# Covering a Greasy, Charged Helical Surface: A Binder for FlgN

The target is the flagellar protein FlgN from Proteinivorax, or possibly one domain of it. The site is almost entirely helical, and it poses a mixed chemical problem. Leucine, isoleucine, valine and methionine side chains offer greasy ground, but lysines, glutamates and asparagines run all through it. A binder has to cover the first group without leaving the second poorly matched.

Structures and outcomes alike are computed: models build each interface, and scoring those models gives the predicted effect on binding. Nothing here has been measured.

Target sequence: MVQKYLDKMLDKLEEQISLYGKLLKITEKKRDTLVQNAMEQLEEVVEIETKLVKEIADVEQERYSLQKQLAGQMNVPVEEVDTDKLVPLLNPEQKQRMDKATDDLRKSLSELSMLNQTNKKLLEQSLQMVQYSINYIAGEQNSEKTYSKKPNKKRSGGKFMDIQA

Starting binder: MEKLKKILEIIKEEFDENDDSLSGVYATNLYALVYLFIEAYFKPRKGNPEFLKEFDKIVENIEELVDEDPESVKKILKLLKEIKEEIEN

Co-folded model of the target and the binder:
């Protein structure tokens, strides 16, 4: 019974790693899309990433559900089911699967973190340019509205383009 | 313009944290969608009867992010929908 839950948990962990592989590929495409300023591709990439993140979360929830069932079989709280308690229960094949899956997951998370940092910096640069554009346009629009609605109250020395012949 | 500035402030304050793997993807997706909305906002609208569809699709994509950070995303969505309504007038 415990062995059955351990196998299912390993199956779900390996499924999660496969999904992270797909996420890494599309997140690399997000980086390329941002570098190329390919706006229509960016929206599609975001849609795919969002779906993959939800799929990974679903698999993680299933794995936690199996962990709760295993804790019930062991007659312990689920919070006490950690690596130290699981490793002695693994047979040699299961231990090899766990070691490989753990290594693959760490590598995927490290690569994803690096891509996220790169993409965040690229987007922050784009948003700073947008912020500058917003501030410029807002200043221009305020000058235009003030000039047309309050012609005499805006005679403070050259704050607006108050050009008179 | 004031509402666009508020959206950018919310992004800086709520999502300027250390990224773990999946939350980092969510954060950059929200950044990307807000960027796309603002780019669409500044596009010329003359002769383009489908410009509202572009905003609608972006808003729908942001709505998909509500489950991960519902309060911050809901604040941004409210402002984006108000901006969209102002554009329609």
């Amino acid at each position: 019974m415990v062995q059955k839950y351990l196998d299912k948990m390993l199956d779900k962990l390996e499924e999660q790693i496969s999904l992270y592989g797909k996420l890494l590929k599309i997140t690399e495409k997000k980086r390329d899309t941002l570098v190329q300023n390919a706006m229509e591709q960016l929206e599609e990439v975001v849609e795919i990433e969002t779906k993959l993140v939800k799929e990974i979360a679903d698999v993680e929830q299933e794995r936690y559900s199996l962990q709760k069932q295993l804790a019930g079989q062991m007659n312990v709280p689920v919070e006490e089911v950690d690596t130290d308690k699981l490793v002695p229960l693994l047979n040699p094949e299961q231990k090899q699967r766990m070691d490989k899956a753990t290594d693959d997951l760490r590598k995927s998370l490290s690569e994803l973190s690096m891509l996220n940092q790169t993409n965040k910096k690229l987007l922050e640069q784009s948003l700073q340019m947008v912020q500058y554009s917003i501030n410029y346009i807002a200043g221009e629009q305020n000058s235009e509205k003030t000039y047309s609605k309050k012609p005499n109250k805006k005679r403070s020395g050259g704050k607006f383009m108050d050009i008179q012949a | 313009m004031e509402k666009l500035k508020k959206i950018l402030e919310i992004i800086k304050e709520e999502f300027d944290e250390n990224d773990d793997s999946l939350s980092g993807v969510y954060a950059t997706n929200l950044y990307a969608l807000v960027y796309l909305f603002i780019e669409a906002y500044f596009k010329p609208r003359k002769g383009n009867p489908e410009f509202l569809k572009e905003f609608d699709k972006i808003v729908e994509n942001i709505e998909e992010l509500v489950d991960e950070d519902p309060e911050s995303v809901k604040k941004i969505l409210k402002l984006l929908k108000e901006i969209k309504e102002e554009i329609e007038n």

The binder is an 89-residue minibinder with three helices. Helix 2 lies along the middle of the site, helix 1 reaches toward target Ile134, and helix 3 sits near target Glu43, Glu47 and Lys54. Each variant is built from the running best and replaces it only if predicted to bind better.

## 1. Binder positions 29, 31 and 64

Consider aspartate in place of Asn29, phenylalanine in place of Tyr31 and leucine in place of Glu64. Do they raise, lower or preserve binding to the target?

Prediction: they preserve it, and the starting design stays the running best. Asn29 hydrogen-bonds to target Lys30 and Thr50; Asp29 forms a salt bridge with Lys30 but sits near the like charge of Glu49. Phe31 keeps Tyr31's contacts with Leu123 and Leu127 while losing those with Lys120 and Glu124. Leu64 gives up a salt bridge with target Lys54 and rests on Thr50. The gains and losses may simply offset each other.

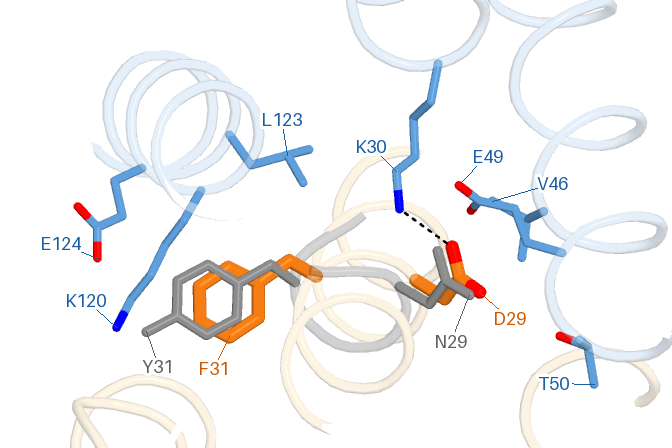
Asparagine to aspartate at 29 and tyrosine to phenylalanine at 31, near target Lys30, Glu49 and Leu123; old side chains gray, new ones orange, target residues blue. Dashes in these pictures mark polar contacts in a single prediction; some don't hold up in repeat predictions, and the text doesn't count them.

## 2. Binder positions 31 and 36

I need a binder at least as good as the running best. Does the variant with glutamate in place of Tyr31 and asparagine in place of Leu36 clear that bar?

Prediction: no, it falls far short. Tyr31 lies against target Lys120, Leu123, Glu124 and Leu127, and Leu36 covers Met39, Leu42 and Glu43. The model finds no reliable placement for the variant, so its new contacts can't be read. Both swaps put polar groups where the binder had met greasy side chains, a likely problem, though the two can't be separated.

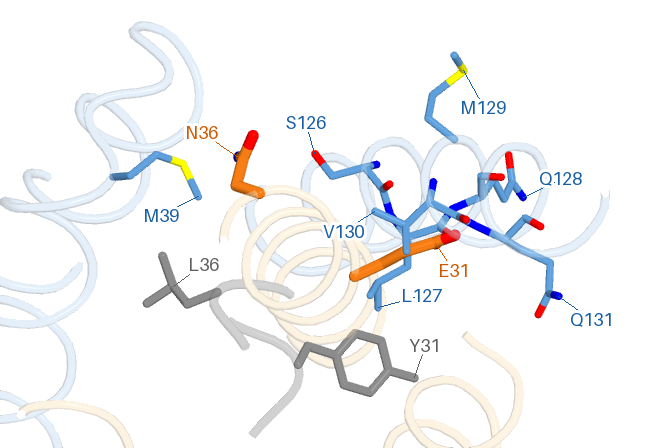
Leucine to asparagine at 36 and tyrosine to glutamate at 31, laid onto the earlier design's pose, near target Met39, Leu127 and Val130.

## 3. Binder positions 33 and 36

Does putting glutamate in place of Leu33 and phenylalanine in place of Leu36 leave the binding affinity of the binder intact?

Prediction: no, affinity drops sharply. In the running best, Leu33 nestles against target Val46, and Leu36 against Met39, Leu42 and Glu43. Again the modelled pose is too uncertain to show what replaces those contacts. A charge facing Val46 is a plausible culprit, but the bulkier ring at 36 arrives with it and could share the blame.

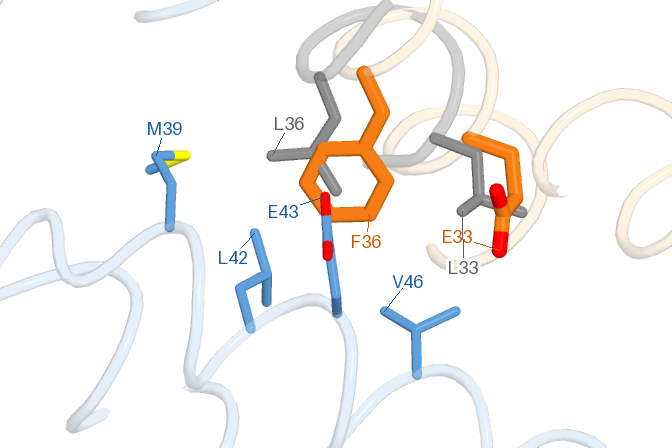
Leucine to phenylalanine at 36 and leucine to glutamate at 33, near target Met39, Leu42, Glu43 and Val46.

## 4. Binder positions 1 and 31

How would phenylalanine in place of Met1 and asparagine in place of Tyr31 change the binder's engagement with the target?

Prediction: they weaken it severely. Met1, in the loop before helix 1, touches target Ile134 and Ile137; Tyr31 spans Lys120, Leu123, Glu124 and Leu127. The variant has no dependable pose. Phe1 is still greasy, whereas Asn31 is smaller and more polar than tyrosine, so the loss of cover at 31 may matter more. That remains a guess, since the swaps came together.

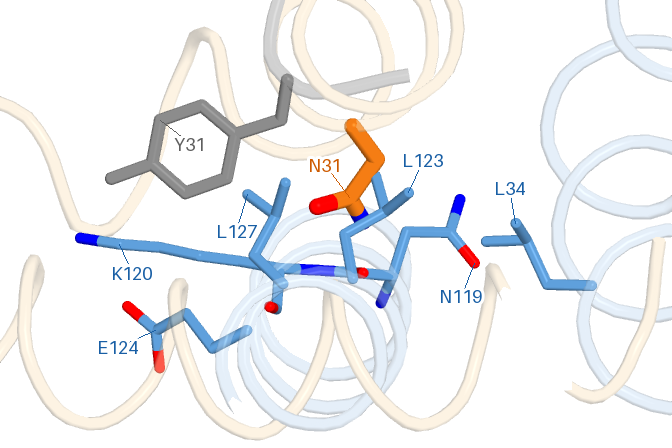
Tyrosine to asparagine at 31, laid onto the earlier design's pose, near target Lys120, Leu123, Glu124 and Leu127.

## 5. Binder positions 5, 32 and 38

Consider isoleucine in place of Lys5, leucine in place of Ala32 and valine in place of Ile38. Do they raise, lower or preserve binding?

Prediction: they lower it, by a wide margin. Lys5 lies on target Ile134, small Ala32 fits against Leu42 and Leu123, and Ile38 meets Val130. All three replacements are greasy, so greasiness alone is evidently not enough. The larger leucine at 32 may crowd its neighbours, but without a trustworthy pose the cause stays open.

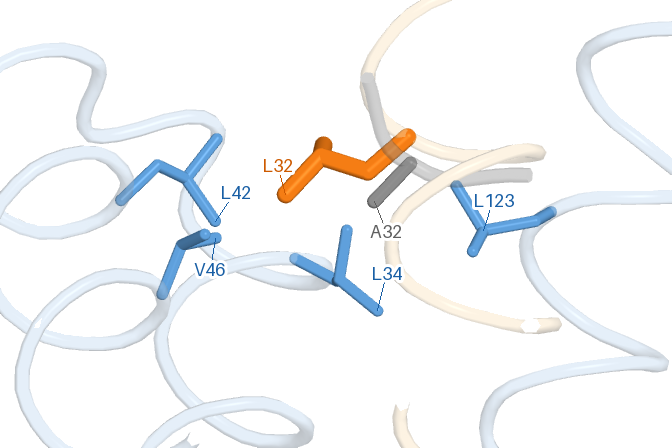
Alanine to leucine at 32, near target Leu42, Val46 and Leu123.

## 6. Binder positions 26, 31 and 39

I need a binder at least as good as the running best. Does the variant with arginine in place of Tyr26, tryptophan in place of Tyr31 and aspartate in place of Glu39 clear that bar?

Prediction: yes, it matches the running best, which stays in place. Arg26 still lies on target Val53, as Tyr26 did. Trp31 keeps all four of tyrosine's neighbours, Lys120, Leu123, Glu124 and Leu127. Asp39 touches target Met39, where Glu39 had only grazed Val130. The preserved contacts fit the unchanged result.

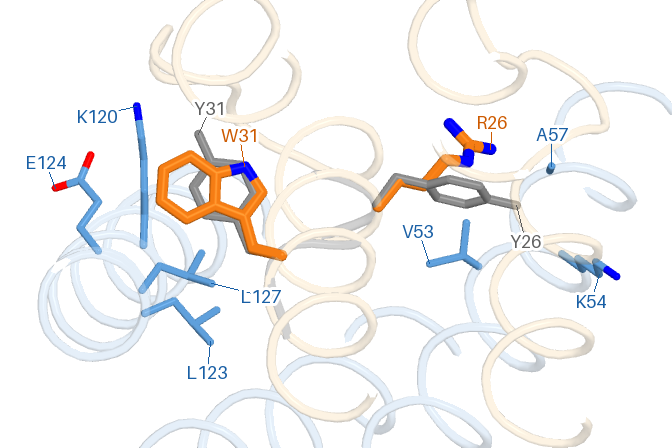
Tyrosine to tryptophan at 31 and tyrosine to arginine at 26, near target Val53, Lys120, Leu123 and Leu127.

## 7. Binder positions 5 and 15

Does putting glutamine in place of Lys5 and methionine in place of Phe15 leave the binding affinity of the binder intact?

Prediction: no, affinity actually increases, and this variant becomes the running best. Gln5 keeps Lys5's contact with target Ile134 and adds a hydrogen bond to Asn135. Phe15 had only skimmed Lys120; Met15 contacts Lys120 and Glu124, and its backbone hydrogen-bonds to Lys120. Tyr31 loses touch with Glu124 and Leu127, but the new contacts probably outweigh that. Which swap contributes more is unknown.

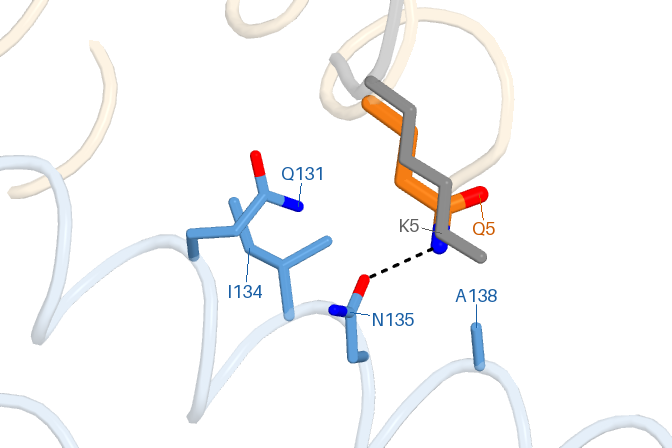
Lysine to glutamine at 5, near target Gln131, Ile134 and Asn135.

## 8. Binder positions 22 and 65

How would glutamine in place of Leu22 and proline in place of Leu65 change the binder's engagement with the target?

Prediction: they weaken it drastically. Leu22, at the start of helix 2, fills in against target Tyr20, Val53 and Ile56. Leu65, on helix 3, only grazes Thr50. No reliable pose emerges. Polar Gln22 suits that greasy group poorly, but proline can also disrupt a helix, so either swap could be responsible.

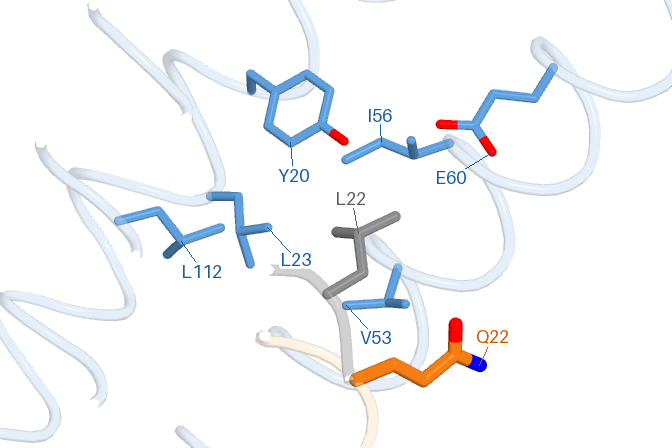
Leucine to glutamine at 22, laid onto the earlier design's pose, near target Tyr20, Val53 and Ile56.

## 9. Binder positions 28, 39 and 49

Consider asparagine in place of Thr28, methionine in place of Glu39 and lysine in place of Pro49. Do they raise, lower or preserve binding?

Prediction: they raise it, and all three swaps carry forward in the new running best. Thr28 hydrogen-bonds to target Lys30; Asn28 instead bonds to the backbone of Asn116 and keeps its contacts with Asn119, Lys120 and Leu123. Met39 settles against target Met39, a greasy match that may help. Position 49 has no steady contact before or after. Elsewhere, binder Tyr35 gains a hydrogen bond to target Asn37.

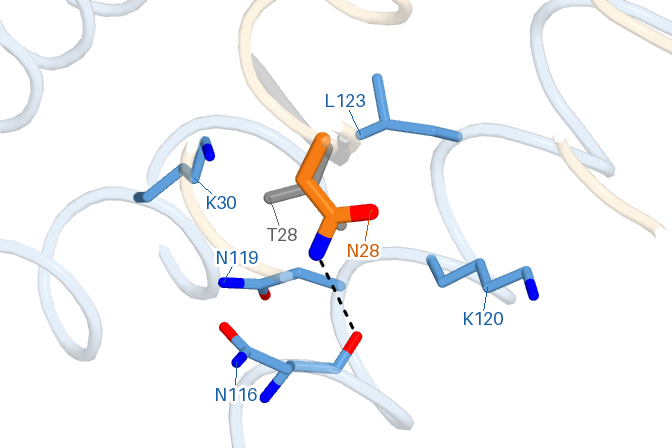
Threonine to asparagine at 28, near target Lys30, Asn116, Asn119 and Leu123.

## 10. Binder positions 4 and 35

I need a binder at least as good as the running best. Does the variant with glycine in place of Leu4 and phenylalanine in place of Tyr35 clear that bar?

Prediction: no, it falls far short. Leu4 rests on target Ile134, and Gly4, with no side chain to offer, loses that contact. Phe35 still covers Met39, Ser126 and Leu127 and adds Leu42, but it loses Val130 and the hydrogen bond to Asn37. Met1 and Met15 lose contacts as well. Missing grip at both positions fits the drop, without dividing the blame.

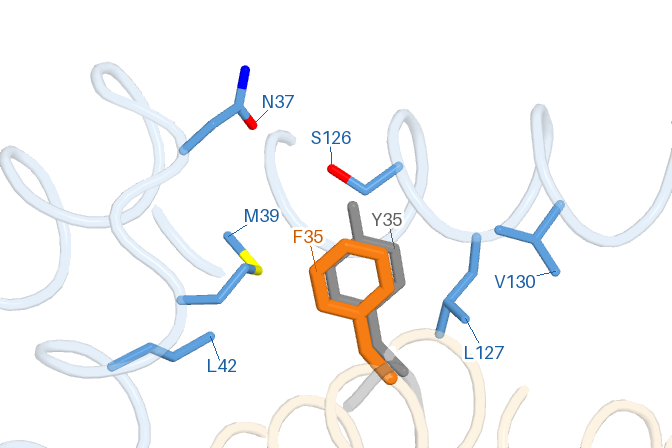
Tyrosine to phenylalanine at 35, near target Asn37, Met39, Leu127 and Val130.

## 11. Binder positions 5, 21 and 54

Does putting asparagine in place of Gln5, proline in place of Ser21 and lysine in place of Glu54 leave the binding affinity of the binder intact?

Prediction: yes, affinity is intact, and the running best stands. Asn5 gives up Ile134 and Asn135 for a hydrogen bond to target Gln131. Pro21 adds contacts with Leu109 and Leu112 while its backbone still bonds to Asn116. Lys54 gains a salt bridge with target Glu43. Met15 loses its contacts with Leu123 and Leu127, which may cancel these gains.

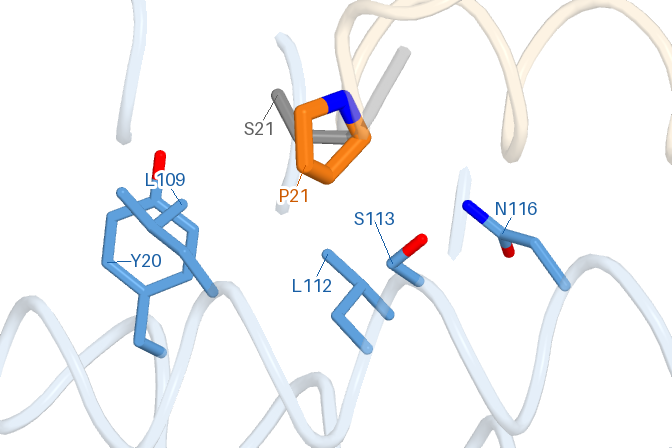
Serine to proline at 21, near target Leu109, Leu112 and Asn116.

## 12. Binder positions 54 and 64

How would lysine in place of Glu54 and aspartate in place of Glu64 change the binder's engagement with the target?

Prediction: they leave it unchanged, so the running best does too. Binder Lys54 again pairs with target Glu43, where Glu54 had no steady contact. Asp64, one carbon shorter than glutamate, loses the salt bridge with target Lys54 and only grazes Thr50. One charge pair gained for one lost is a reasonable reading of the tie.

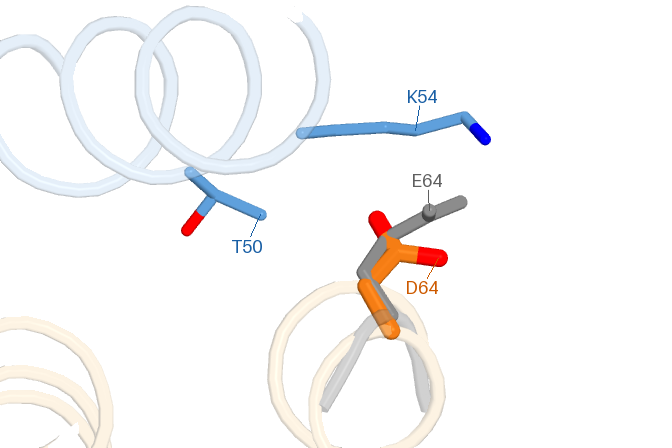
Glutamate to aspartate at 64, near target Thr50 and Lys54.

## 13. Binder positions 24, 32 and 57

Consider lysine in place of Gly24, methionine in place of Ala32 and leucine in place of Lys57. Do they raise, lower or preserve binding?

Prediction: they lower it greatly. Lys24 gains contact with target Asn116, and Met32 reaches Lys30 and Val46 as well as alanine's partners, Leu42 and Leu123. Leu57, however, loses the salt bridge with Glu47 and most of its contact with Glu43. Losing a positive charge beside two acids may outweigh the added contact, though no swap is isolated.

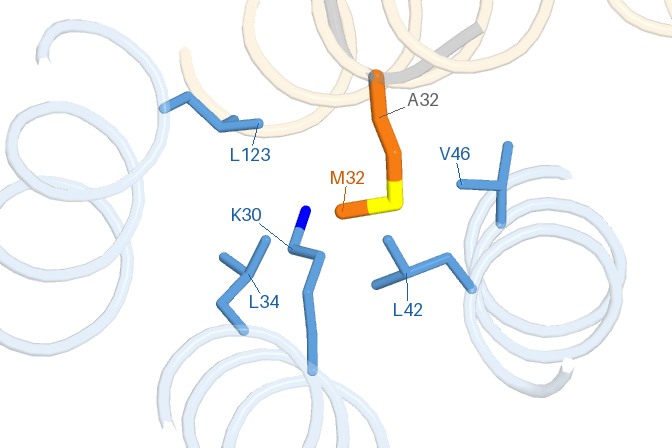
Alanine to methionine at 32, near target Lys30, Leu42, Val46 and Leu123.

## 14. Binder positions 36, 57 and 58

I need a binder at least as good as the running best. Does the variant with phenylalanine in place of Leu36, aspartate in place of Lys57 and glutamate in place of Ile58 clear that bar?

Prediction: no, it falls far short. Leu36 covers target Met39, Leu42 and Glu43; Lys57 pairs with Glu47 and touches Glu43; Ile58 sits at the edge of Glu43. The pose can't be trusted, but two new negative charges near target acids would be expected to repel. Phe36 may add to the trouble.

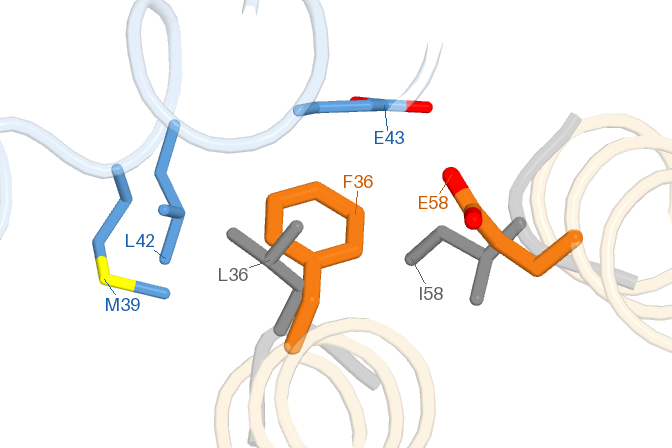
Leucine to phenylalanine at 36 and isoleucine to glutamate at 58, near target Met39, Leu42 and Glu43.

## 15. Binder positions 2, 25 and 35

Does putting valine in place of Glu2, aspartate in place of Val25 and threonine in place of Tyr35 leave the binding affinity of the binder intact?

Prediction: no, affinity falls steeply. Position 2 has no steady contact either way. Val25 sits among target Leu23, Glu49, Val53 and Leu112; Asp25 keeps only Glu49, a like charge. Thr35 loses tyrosine's hydrogen bond to Asn37 and barely reaches Ser126, Leu127 and Val130. Lost greasy contact at both 25 and 35 likely contributes, in unknown proportion.

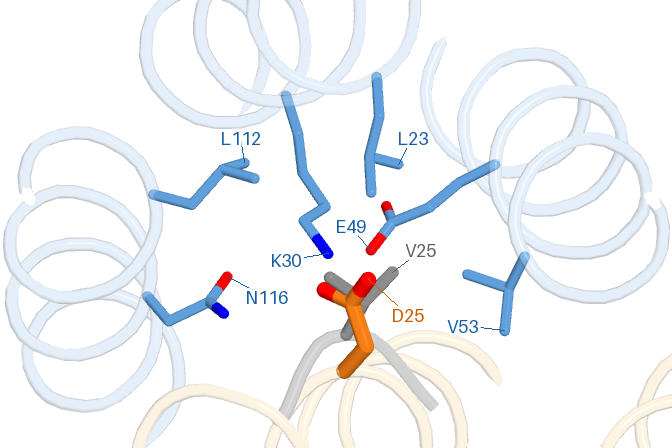
Valine to aspartate at 25, near target Leu23, Glu49, Val53 and Leu112.

## 16. Binder positions 8 and 29

How would glutamine in place of Leu8 and aspartate in place of Asn29 change the binder's engagement with the target?

Prediction: they weaken it badly. Leu8 lies on target Gln131, and Gln8 makes only faint contact there. Asp29 swaps hydrogen bonds to Lys30 and Thr50 for a salt bridge with Lys30, again near Glu49. Leu4 and Gln5 also lose their contacts with Ile134 and Asn135. Asp29 was tolerated in the first variant, which points suspicion at Gln8, but the backgrounds differ.

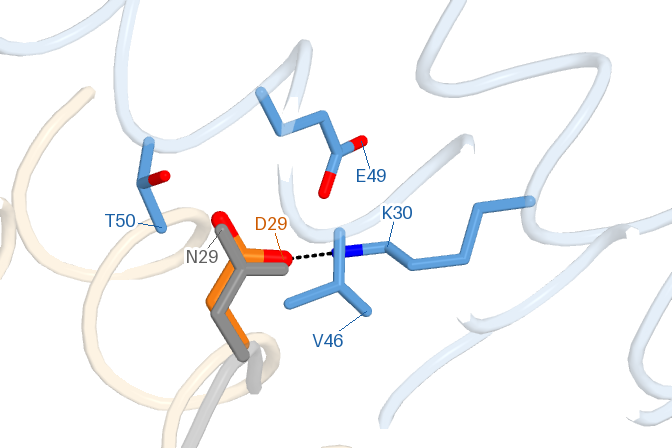
Asparagine to aspartate at 29, near target Lys30, Val46, Glu49 and Thr50.

## 17. Binder positions 31 and 64

Consider phenylalanine in place of Tyr31 and aspartate in place of Glu64. Do they raise, lower or preserve binding?

Prediction: they preserve it, and the running best holds. In this background Tyr31 contacts target Leu123, and Phe31 does the same, so the hydroxyl group seems dispensable. Asp64 loses the salt bridge with target Lys54, keeping only slight contact with it and Thr50.

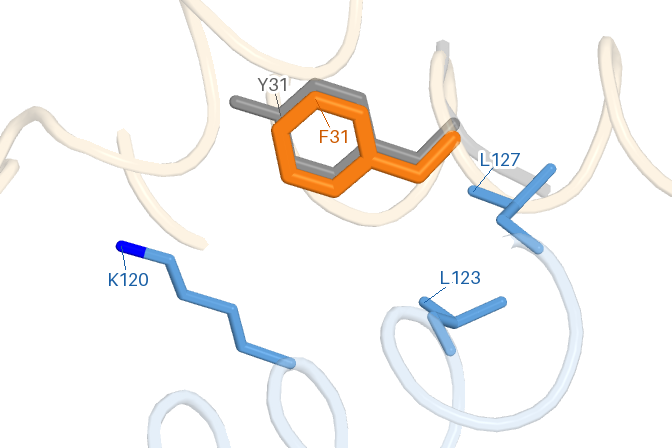
Tyrosine to phenylalanine at 31, near target Lys120, Leu123 and Leu127.

## 18. Binder positions 31 and 64

I need a binder at least as good as the running best. Does the variant with lysine in place of Tyr31 and aspartate in place of Glu64 clear that bar?

Prediction: yes, it matches the running best, which is not replaced. Lys31 lies along target Leu123 and Leu127 and forms a salt bridge with Glu124. Asp64 again gives up the pairing with target Lys54, and Met15 loses its contacts with Lys120, Leu123 and Leu127. Lysine's long chain and positive charge may make up for those losses.

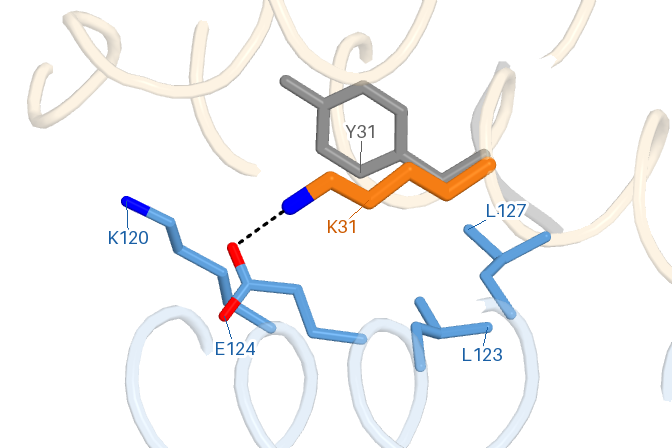
Tyrosine to lysine at 31, near target Leu123, Glu124 and Leu127.

## The design that comes out ahead

The overall best is the variant from trial 9, carrying glutamine at 5, methionine at 15, asparagine at 28, methionine at 39 and lysine at 49. It is predicted to bind far better than the starting design.

Final binder: MEKLQKILEIIKEEMDENDDSLSGVYANNLYALVYLFIMAYFKPRKGNKEFLKEFDKIVENIEELVDEDPESVKKILKLLKEIKEEIEN

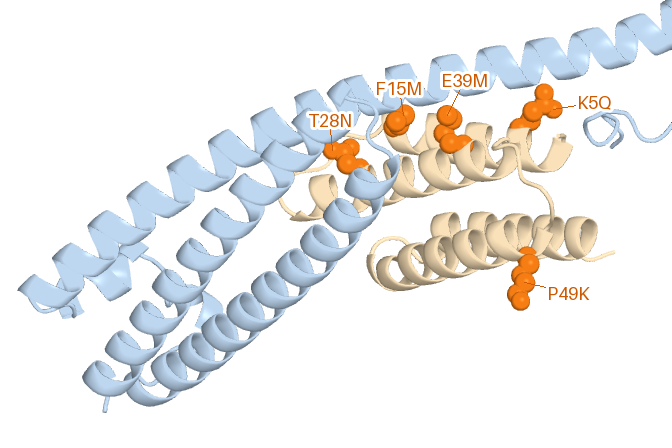
The whole final complex, target pale blue and binder pale orange, with the side chains that differ from the start as orange spheres.

## What this target wants from a binder

The predictions favor a greasy helix 2. Leucines at 22, 33 and 36 and valine at 25 cover target Tyr20, Leu23, Met39, Leu42, Val46, Val53, Ile56 and Leu112, and every variant that changes one of them is predicted to be far worse. Each of those variants carried other swaps too, so the case is strong as a pattern, not as proof for any one residue. Position 32 seems to want its small alanine, since both larger replacements sat in poor variants. Tyr35 looks worth keeping for its broad contact and its bond to target Asn37.

On helix 1, leucines at 4 and 8 appear useful near target Ile134 and Gln131. Glutamine at 5 and methionine at 15 arrived together in an improvement, as did asparagine at 28 and methionine at 39, so their separate shares are unknown.

Charge matters most clearly on helix 3. Lysine at 57 suits target Glu43 and Glu47, and both variants that removed it fared far worse, again in company. Position 64 is forgiving: leucine or aspartate there came at no predicted cost in the variants tried.

Position 31 tolerates phenylalanine, tryptophan or lysine, all able to cover target Leu123, while glutamate and asparagine appeared only in failing combinations. What the predictions advise against is acid beside target Glu43, Glu47 or Glu49, polar groups against the greasy patches, and extra bulk where the fit is already close.